# Editing a nanobody against a bacterial DeoR-type domain

A glutamate projects from a helix of the target, a bacterial HTH deoR-type domain-containing protein, offering a negative charge amid isoleucines and lysines. This helix and the extended loop before it form most of the site for a 123-residue nanobody. All structures and outcomes here come from a structural model and remain experimentally unverified.

Target: MRDSVGKQISVSERQIKLIEKLKEIGEISVPDARQVLPMVSDDTILRDFNDLVEKKIIKKKGHTKGARYILK

Starting nanobody: QVQLVESGGGLVQAGGSLRLSCTASGRTFSIFTMAWFRQAPGKERDRVSAIIGERNIVWYHDSVKGRFTISRDNAKNTVYLQMNSLKPEDTAVYYCAARLDGPGGRRLSPYYWGQGTQVTVSS

Computed backbone of the complex, before any changes:
């Protein structure tokens, strides 16, 4: 019974586009995210990234300007 | 190359349920993004759900969220779509699709496509 597999990690429409871009280019930044989400603010992109980090789907590299994200 | 075979379609009354299966051959199943698409007559083929990589990272189109559940069984190289609370608007040919997730910024294979399975939901 597949329904008892345990938790699934659900992602939003924006987030699946970010993950797909990340898988294409190896690591992703906010400028990269704008290419696939051109109508979305940087604040929203950052919130989407932070949610993905919290879900342990991606991790953040660096803490200064130009932060990048990779698959965890 | 990858071959995909869908099954489980049919005719069902509104409010009913169907479980679609898609079995993959040719490559290690867990390295693909697996997705279900559907195409109604006169409409474009639209993605309804996806499951990404080895983990249970899933996405659902808003029109099916809460009613459809995607899952996979890597031991059987099979992805499933459990469809509950079916509506006449869910009537379509459903396609299983797979895309190889490339490492290091190299991807996207085209989608590999199954032949499709008809789902018809009567009022």
């Amino acid at each position: 019974m597949r329904d008892s597999v345990g938790k699934q990690i659900s992602v939003s429409e924006r987030q699946i586009k970010l993950i797909e871009k990340l898988k294409e280019i190896g690591e992703i930044s906010v400028p990269d995210a704008r290419q696939v989400l051109p109508m979305v603010s940087d604040d929203t992109i950052l919130r989407d990234f932070n949610d993905l980090v919290e879900k342990k789907i991606i991790k953040k590299k660096g803490h200064t300007k130009g932060a990048r994200y990779i698959l965890k | 190359q990858v071959q995909l075979v869908e099954s489980g379609g049919g005719l069902v009354q509104a409010g009913g349920s169907l479980r679609l299966s898609c079995t993959a051959s040719g490559r290690t199943f867990s390295i693909f993004t697996m997705a279900w698409f559907r195409q109604a007559p006169g409409k474009e083929r639209d993605r309804v759900s996806a499951i990404i990589g080895e983990r249970n990272i899933v996405w659902y189109h808003d029109s099916v969220k809460g009613r459809f559940t995607i899952s996979r069984d890597n031991a059987k190289n099979t992805v499933y779509l459990q469809m509950n609370s079916l509506k006449p608007e869910d009537t379509a040919v459903y396609y299983c699709a797979a895309r190889l997730d490339g490492p290091g910024g190299r991807r996207l294979s085209p989608y590999y496509w199954g032949q499709g399975t008809q789902v018809t939901v009567s009022s």

Numbering runs sequentially along each chain, without an antibody scheme. Initially, the nanobody's CDR2 loop runs alongside the target's Q8 to V11, its framework R47 forms a salt bridge with the target's E20, and CDR3 reaches the target's K23 and E24. Every edit is in the nanobody, and each variant is built from and compared with the best design so far.

## I to P at position 57, R to T at position 107

What do these edits in CDR2 and CDR3 do together?

Prediction: The variant ranks far worse, with no reliable binding pose. The nanobody's I57 originally packs against the target's V11 and I57, and R107 against its E24. Proline may distort the CDR2 backbone, though the effects cannot be separated.

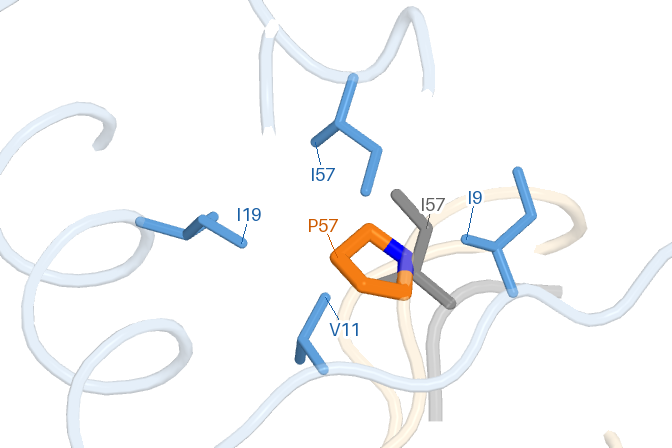
I to P at position 57 near the target's I9, V11, I19 and I57, with the old side chain gray, the new one orange and target residues blue. Only one of the repeated predictions is pictured each time, with dashes for its possible hydrogen bonds; the text counts only contacts that most of the models share.

## W to P at position 59

Can proline replace this CDR2 tryptophan?

Prediction: Binding is far less likely, by the model, which finds no convincing pose. W59 lies against the target's E13 and I16. Proline removes the aromatic surface and restricts the backbone beside V58, which hydrogen-bonds to the target's loop; either could matter.

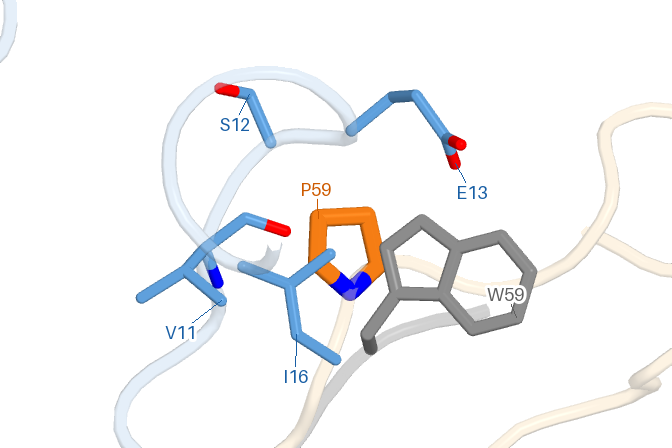
W to P at position 59, overlaid on the earlier pose near the target's V11, E13 and I16.

## I to R at position 52

How does arginine fare in this CDR2 position?

Prediction: It comes out far behind, and the placement becomes uncertain. I52 packs against the target's I16 and K23. A long, positive side chain probably suits neither the hydrophobic isoleucine nor the like-charged lysine.

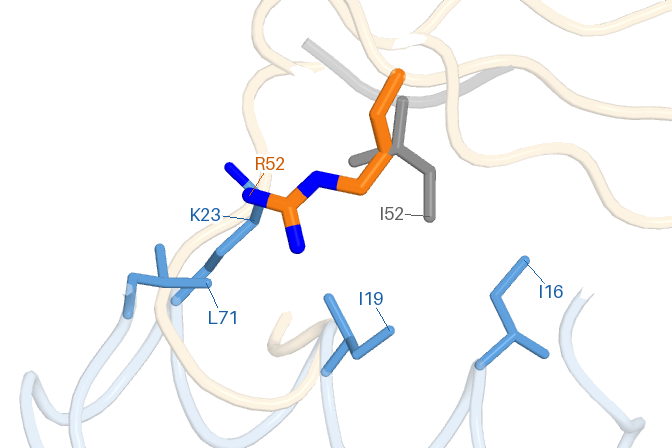
I to R at position 52, overlaid on the earlier pose near the target's I16, I19 and K23.

## I to T at position 57, V to I at position 58

What follows from changing these CDR2 neighbours?

Prediction: The pair is strongly deleterious, leaving no dependable pose. V58 rests on the target's Q8 and S10 and makes backbone hydrogen bonds with its I9 and V11. Isoleucine preserves that residue's character, so the likelier cause is threonine's hydroxyl facing the target's hydrophobic V11 and I57.

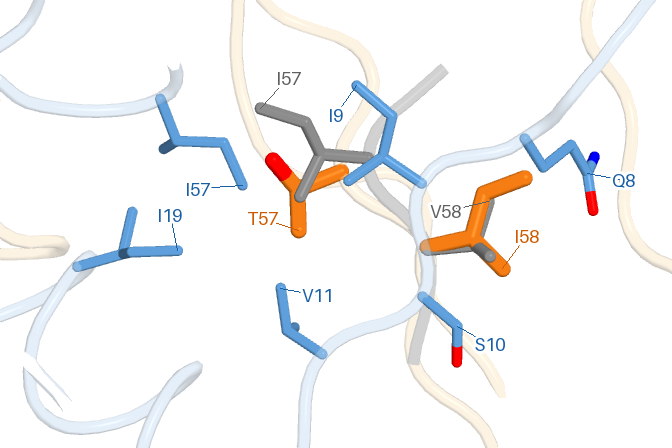
The edits at positions 57 and 58, overlaid on the earlier pose near the target's Q8 to V11 and I57.

## G to V at position 105

Does a side chain matter here in CDR3?

Prediction: The variant ranks about the same, so the starting design stays. G105 makes a backbone hydrogen bond with the target's E24, whereas valine has no lasting contact. That bond appears dispensable.

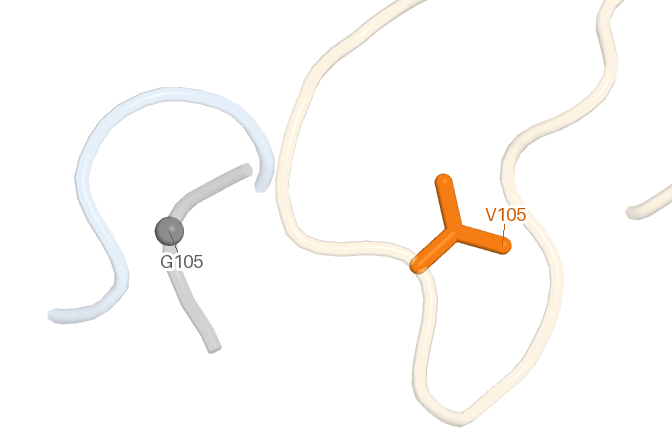
G to V at position 105, with the old binder overlaid on the new pose and no target residue close enough to draw.

## N to D at position 56, I to V at position 57

What happens with an added charge and a shorter side chain in CDR2?

Prediction: The pair is neutral and is not kept. Like asparagine, D56 packs on the target's Q8 and bonds to its I9, backbone to backbone. V57 still meets the target's V11 and I57. Valine resembles threonine in shape, suggesting that this position values hydrophobicity over exact size.

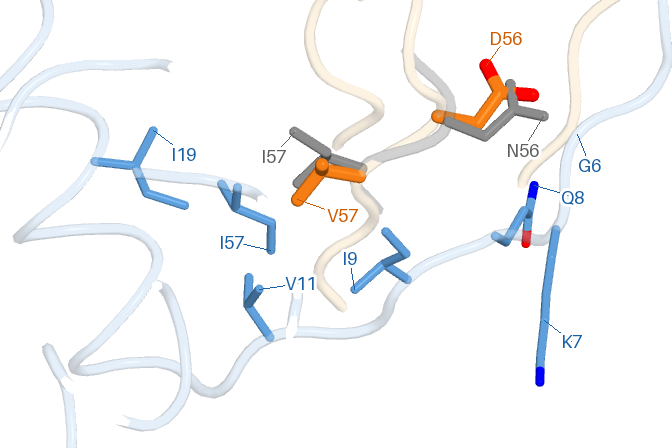
The edits at positions 56 and 57 near the target's Q8, I9, V11 and I57.

## G to K at position 102, R to Y at position 106

How does the model respond to these CDR3 edits?

Prediction: Binding is about as likely as before, and neither edit is retained. G102 only grazes the target's K23, and R106 its E24. Neither replacement makes a persistent contact, so little seems lost or gained.

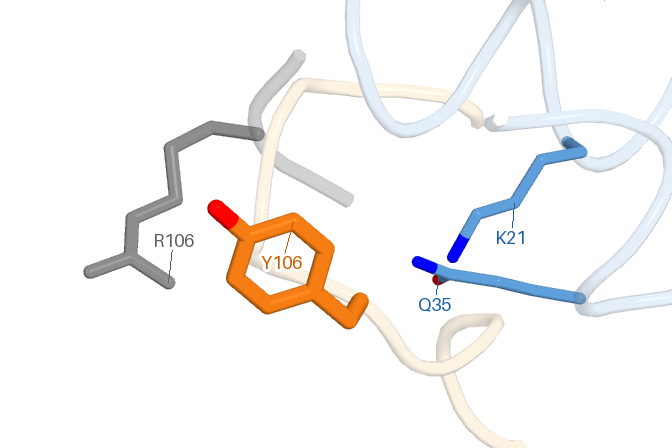
R to Y at position 106 near the target's K21 and Q35, with the old binder overlaid on the new pose.

## V to I at position 58, R to T at position 107

What do these edits do in each other's company?

Prediction: The variant comes out ahead and becomes the best design so far. I58 keeps valine's contacts with the target's Q8 to V11. The pose shifts, and position 107 trades packing on the target's E24 for a backbone hydrogen bond with its K23. G105 also gains a hydrogen bond to that lysine, and R106 bonds to the target's backbone at K23 and E24, while D101 loses its packing on K23.

CDR3 may be better seated, though neither edit can be credited alone. Their success together also points to position 57 as the trouble in their earlier pairings.

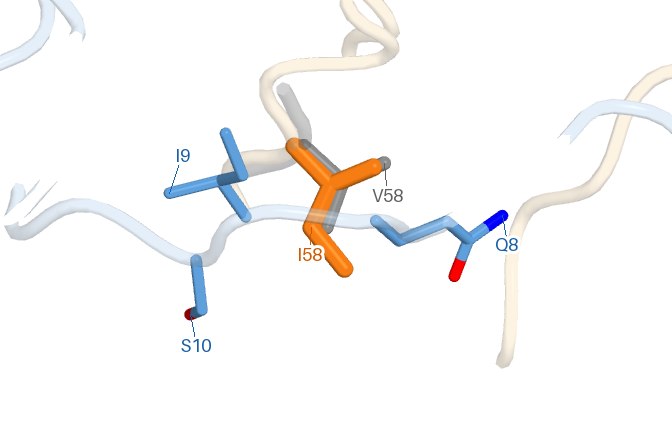
V to I at position 58 beside the target's Q8, I9 and S10.

## I to V at position 51, T to A at position 107

What is the effect of trimming both side chains?

Prediction: The ranking is far worse, and no clear pose emerges. I51 in CDR2 hardly touches the target's Q8, and T107 binds its K23 through backbone atoms that alanine also has. These contacts do not explain the result.

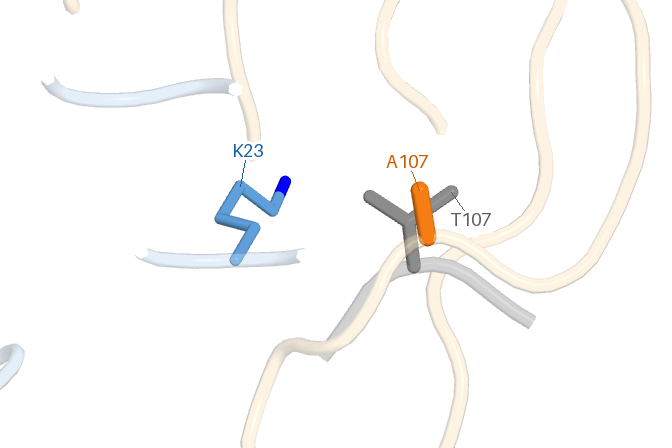
T to A at position 107 near the target's K23.

## I to N at position 58, W to N at position 59

Do asparagines suit this stretch of CDR2?

Prediction: The variant falls far behind, without a trustworthy pose. I58 pairs with the target's loop, and W59 now covers its V11, E13 and I16. Polar amides plausibly fit the hydrophobic surface poorly, and asparagine favors an extended backbone less than isoleucine does.

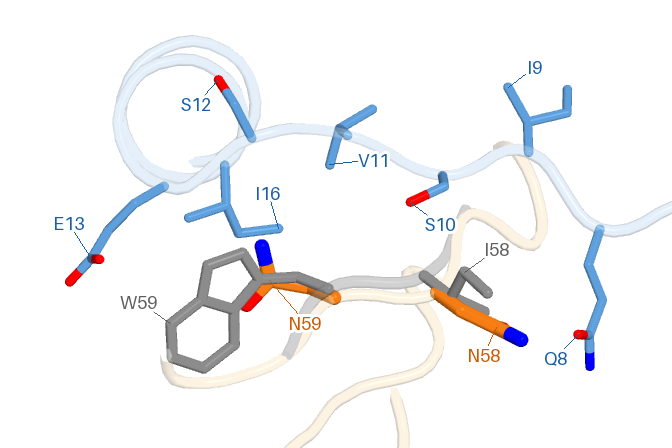
The asparagine edits at positions 58 and 59, overlaid on the earlier pose near the target's Q8 to E13 and I16.

## I to V at position 52, W to A at position 59

How do smaller nonpolar residues fare here?

Prediction: The pair is beneficial, and both edits are carried forward. V52 still packs on the target's I16 and K23, while A59 keeps its V11 and I16 but lets go of E13. The nanobody's I57 gains the target's I19, and the target's E20 gains a salt bridge from R99 and a hydrogen bond from Y111, both in CDR3.

Less bulk may let the surfaces settle closer. Tryptophan is evidently unnecessary here, so proline's earlier result more likely reflects backbone constraint.

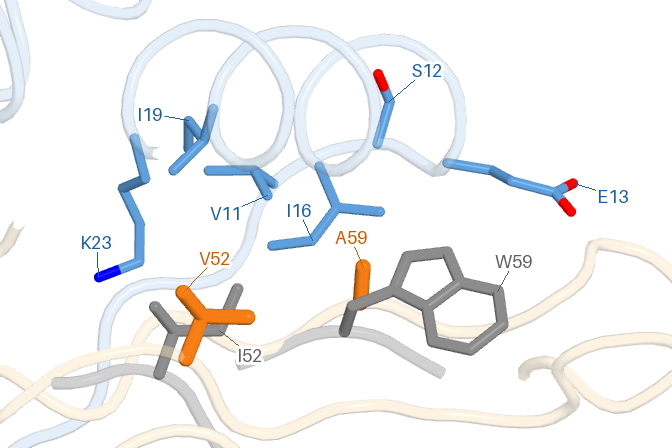
The edits at positions 52 and 59 near the target's V11, E13, I16 and K23.

## D to P at position 101

What happens when CDR3 gives up this negative charge?

Prediction: The edit is neutral and is left behind. A salt bridge with the target's K23 gives way to proline packing on its K23 and E24, and F32 in CDR1 gains its I19, E20 and K23. Meanwhile V52 and G105 lose contacts with that lysine, and R99 loses a salt bridge to the target's E24. The changes seem to cancel.

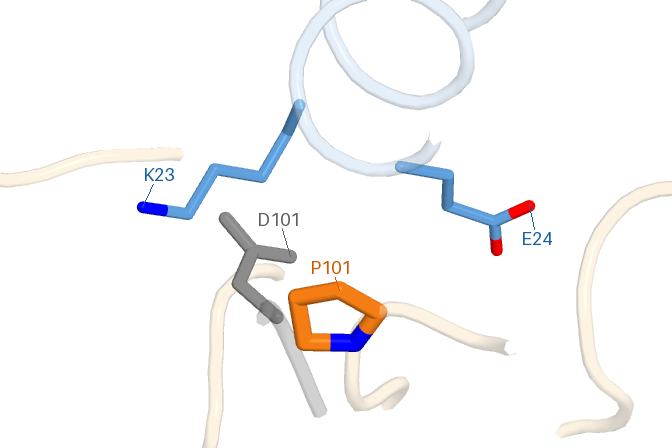
D to P at position 101 near the target's K23 and E24, with the old binder overlaid on the new pose.

## V to K at position 52, G to Y at position 104

Is there room for larger residues in CDR2 and CDR3?

Prediction: Binding becomes far less likely, by the model, and the pose is unresolved. V52 sits against the target's I16 and K23, while G104 merely brushes its L71. Lysine may repeat arginine's mismatch, although tyrosine could contribute.

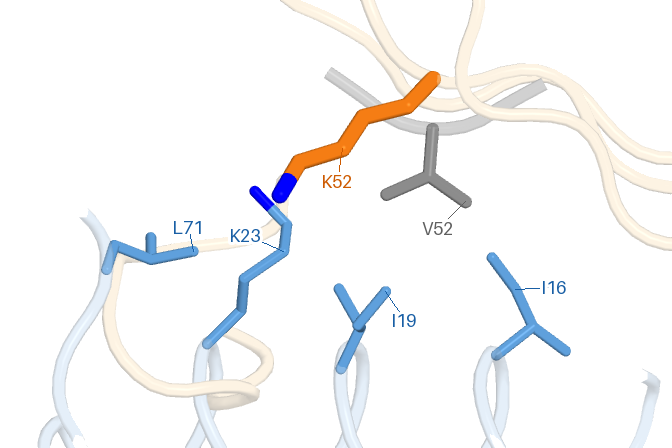
V to K at position 52, overlaid on the earlier pose near the target's I16, K23 and L71.

## T to M at position 33

What does a longer side chain do in CDR1?

Prediction: The variant ranks better and becomes the best design so far. Threonine scarcely reaches the target's K23, whereas methionine packs on its E20, and neighbouring F32 settles against its I19, K23 and L71. V52 loses its packing, and the nanobody's I57 leaves the target's I19. Methionine's flexible, nonpolar chain apparently helps CDR1 take over this part of the helix.

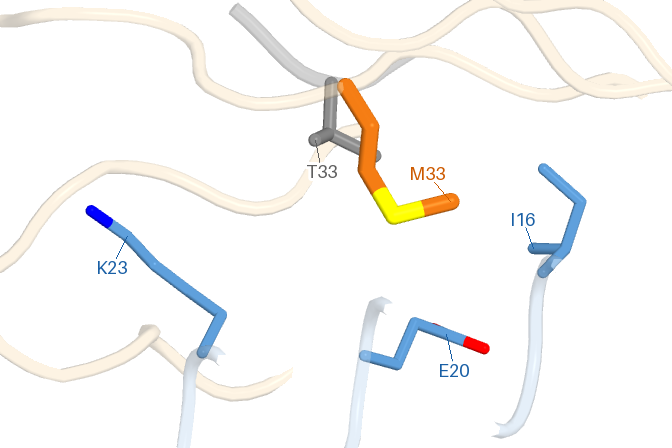
T to M at position 33 near the target's I16, E20 and K23.

## F to G at position 32, I to A at position 57

What comes of reducing bulk in CDR1 and CDR2?

Prediction: The variant comes out behind. Glycine gives up phenylalanine's packing and only skims the target's K23. A57 keeps the target's V11 but loses its I9 and I57. R47, R55 and L108 also lose contacts, while V52 and R106 gain some. Reduced hydrophobic coverage is the probable cost, from either edit or both.

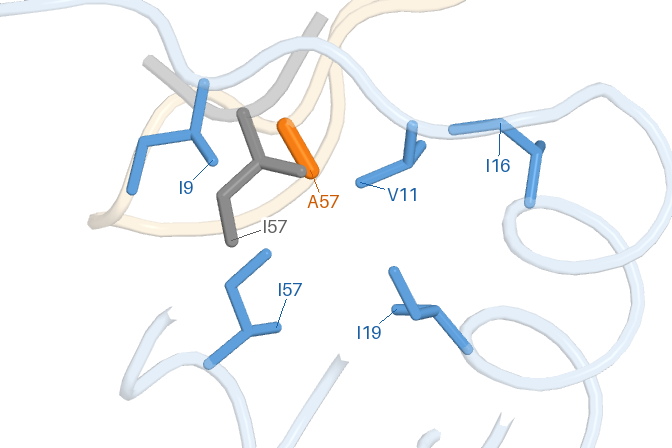
I to A at position 57 near the target's I9, V11 and I57.

## I to W at position 58, T to K at position 107

How do larger side chains fare at these positions?

Prediction: The pair is strongly deleterious. W58 preserves the packing on the target's Q8 and the backbone bonds to its I9 and V11. T107 now hydrogen-bonds to the backbone of the target's E24, but lysine makes only glancing contact with its K23 and E24. F32 loses the target's L71, and R55 its I9 and K55. Either edit may disturb the wider fit.

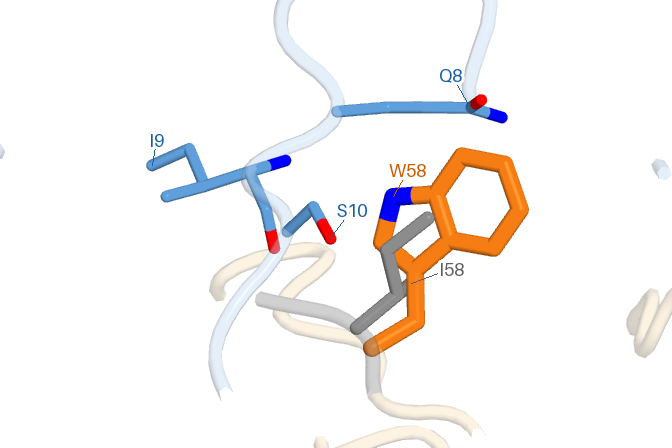
I to W at position 58 beside the target's Q8, I9 and S10.

## What this target wants from a binder

The best design overall is the variant that introduces M33, and it also carries V52, I58, A59 and T107. It ranks far better than the start, with a confidently modelled interface.

Final nanobody: QVQLVESGGGLVQAGGSLRLSCTASGRTFSIFMMAWFRQAPGKERDRVSAIVGERNIIAYHDSVKGRFTISRDNAKNTVYLQMNSLKPEDTAVYYCAARLDGPGGRTLSPYYWGQGTQVTVSS

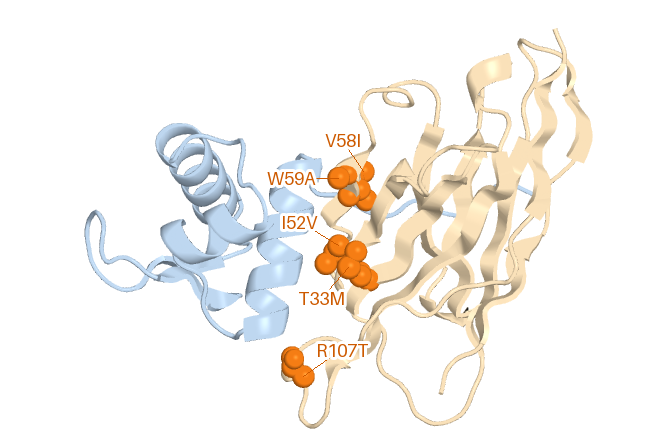
The final complex, with the target pale blue, the binder pale orange and side chains that differ from the start as orange spheres.

The predictions favor a CDR2 whose positions 56 and 58 pair with the target's backbone at I9 and V11. They favor isoleucine or valine at 57 and 58, and compact nonpolar residues at 52 and 59. In CDR1, they favor phenylalanine at 32 against the target's I19, K23 and L71, and methionine at 33 against its E20.

Polar contacts complete the modelled interface: R47, R99 and Y111 engage the target's E20, and T107 bonds to its E24 backbone. Positions 101, 102, 105 and 106 appear more forgiving.

The predictions argue against proline or the polar residues tried at 57 to 59, long positive side chains at 52, and stripping 32 and 57 together. Tryptophan at 58 and alanine or lysine at 107 are also suspect, though, like many of these edits, they are seen only in pairs.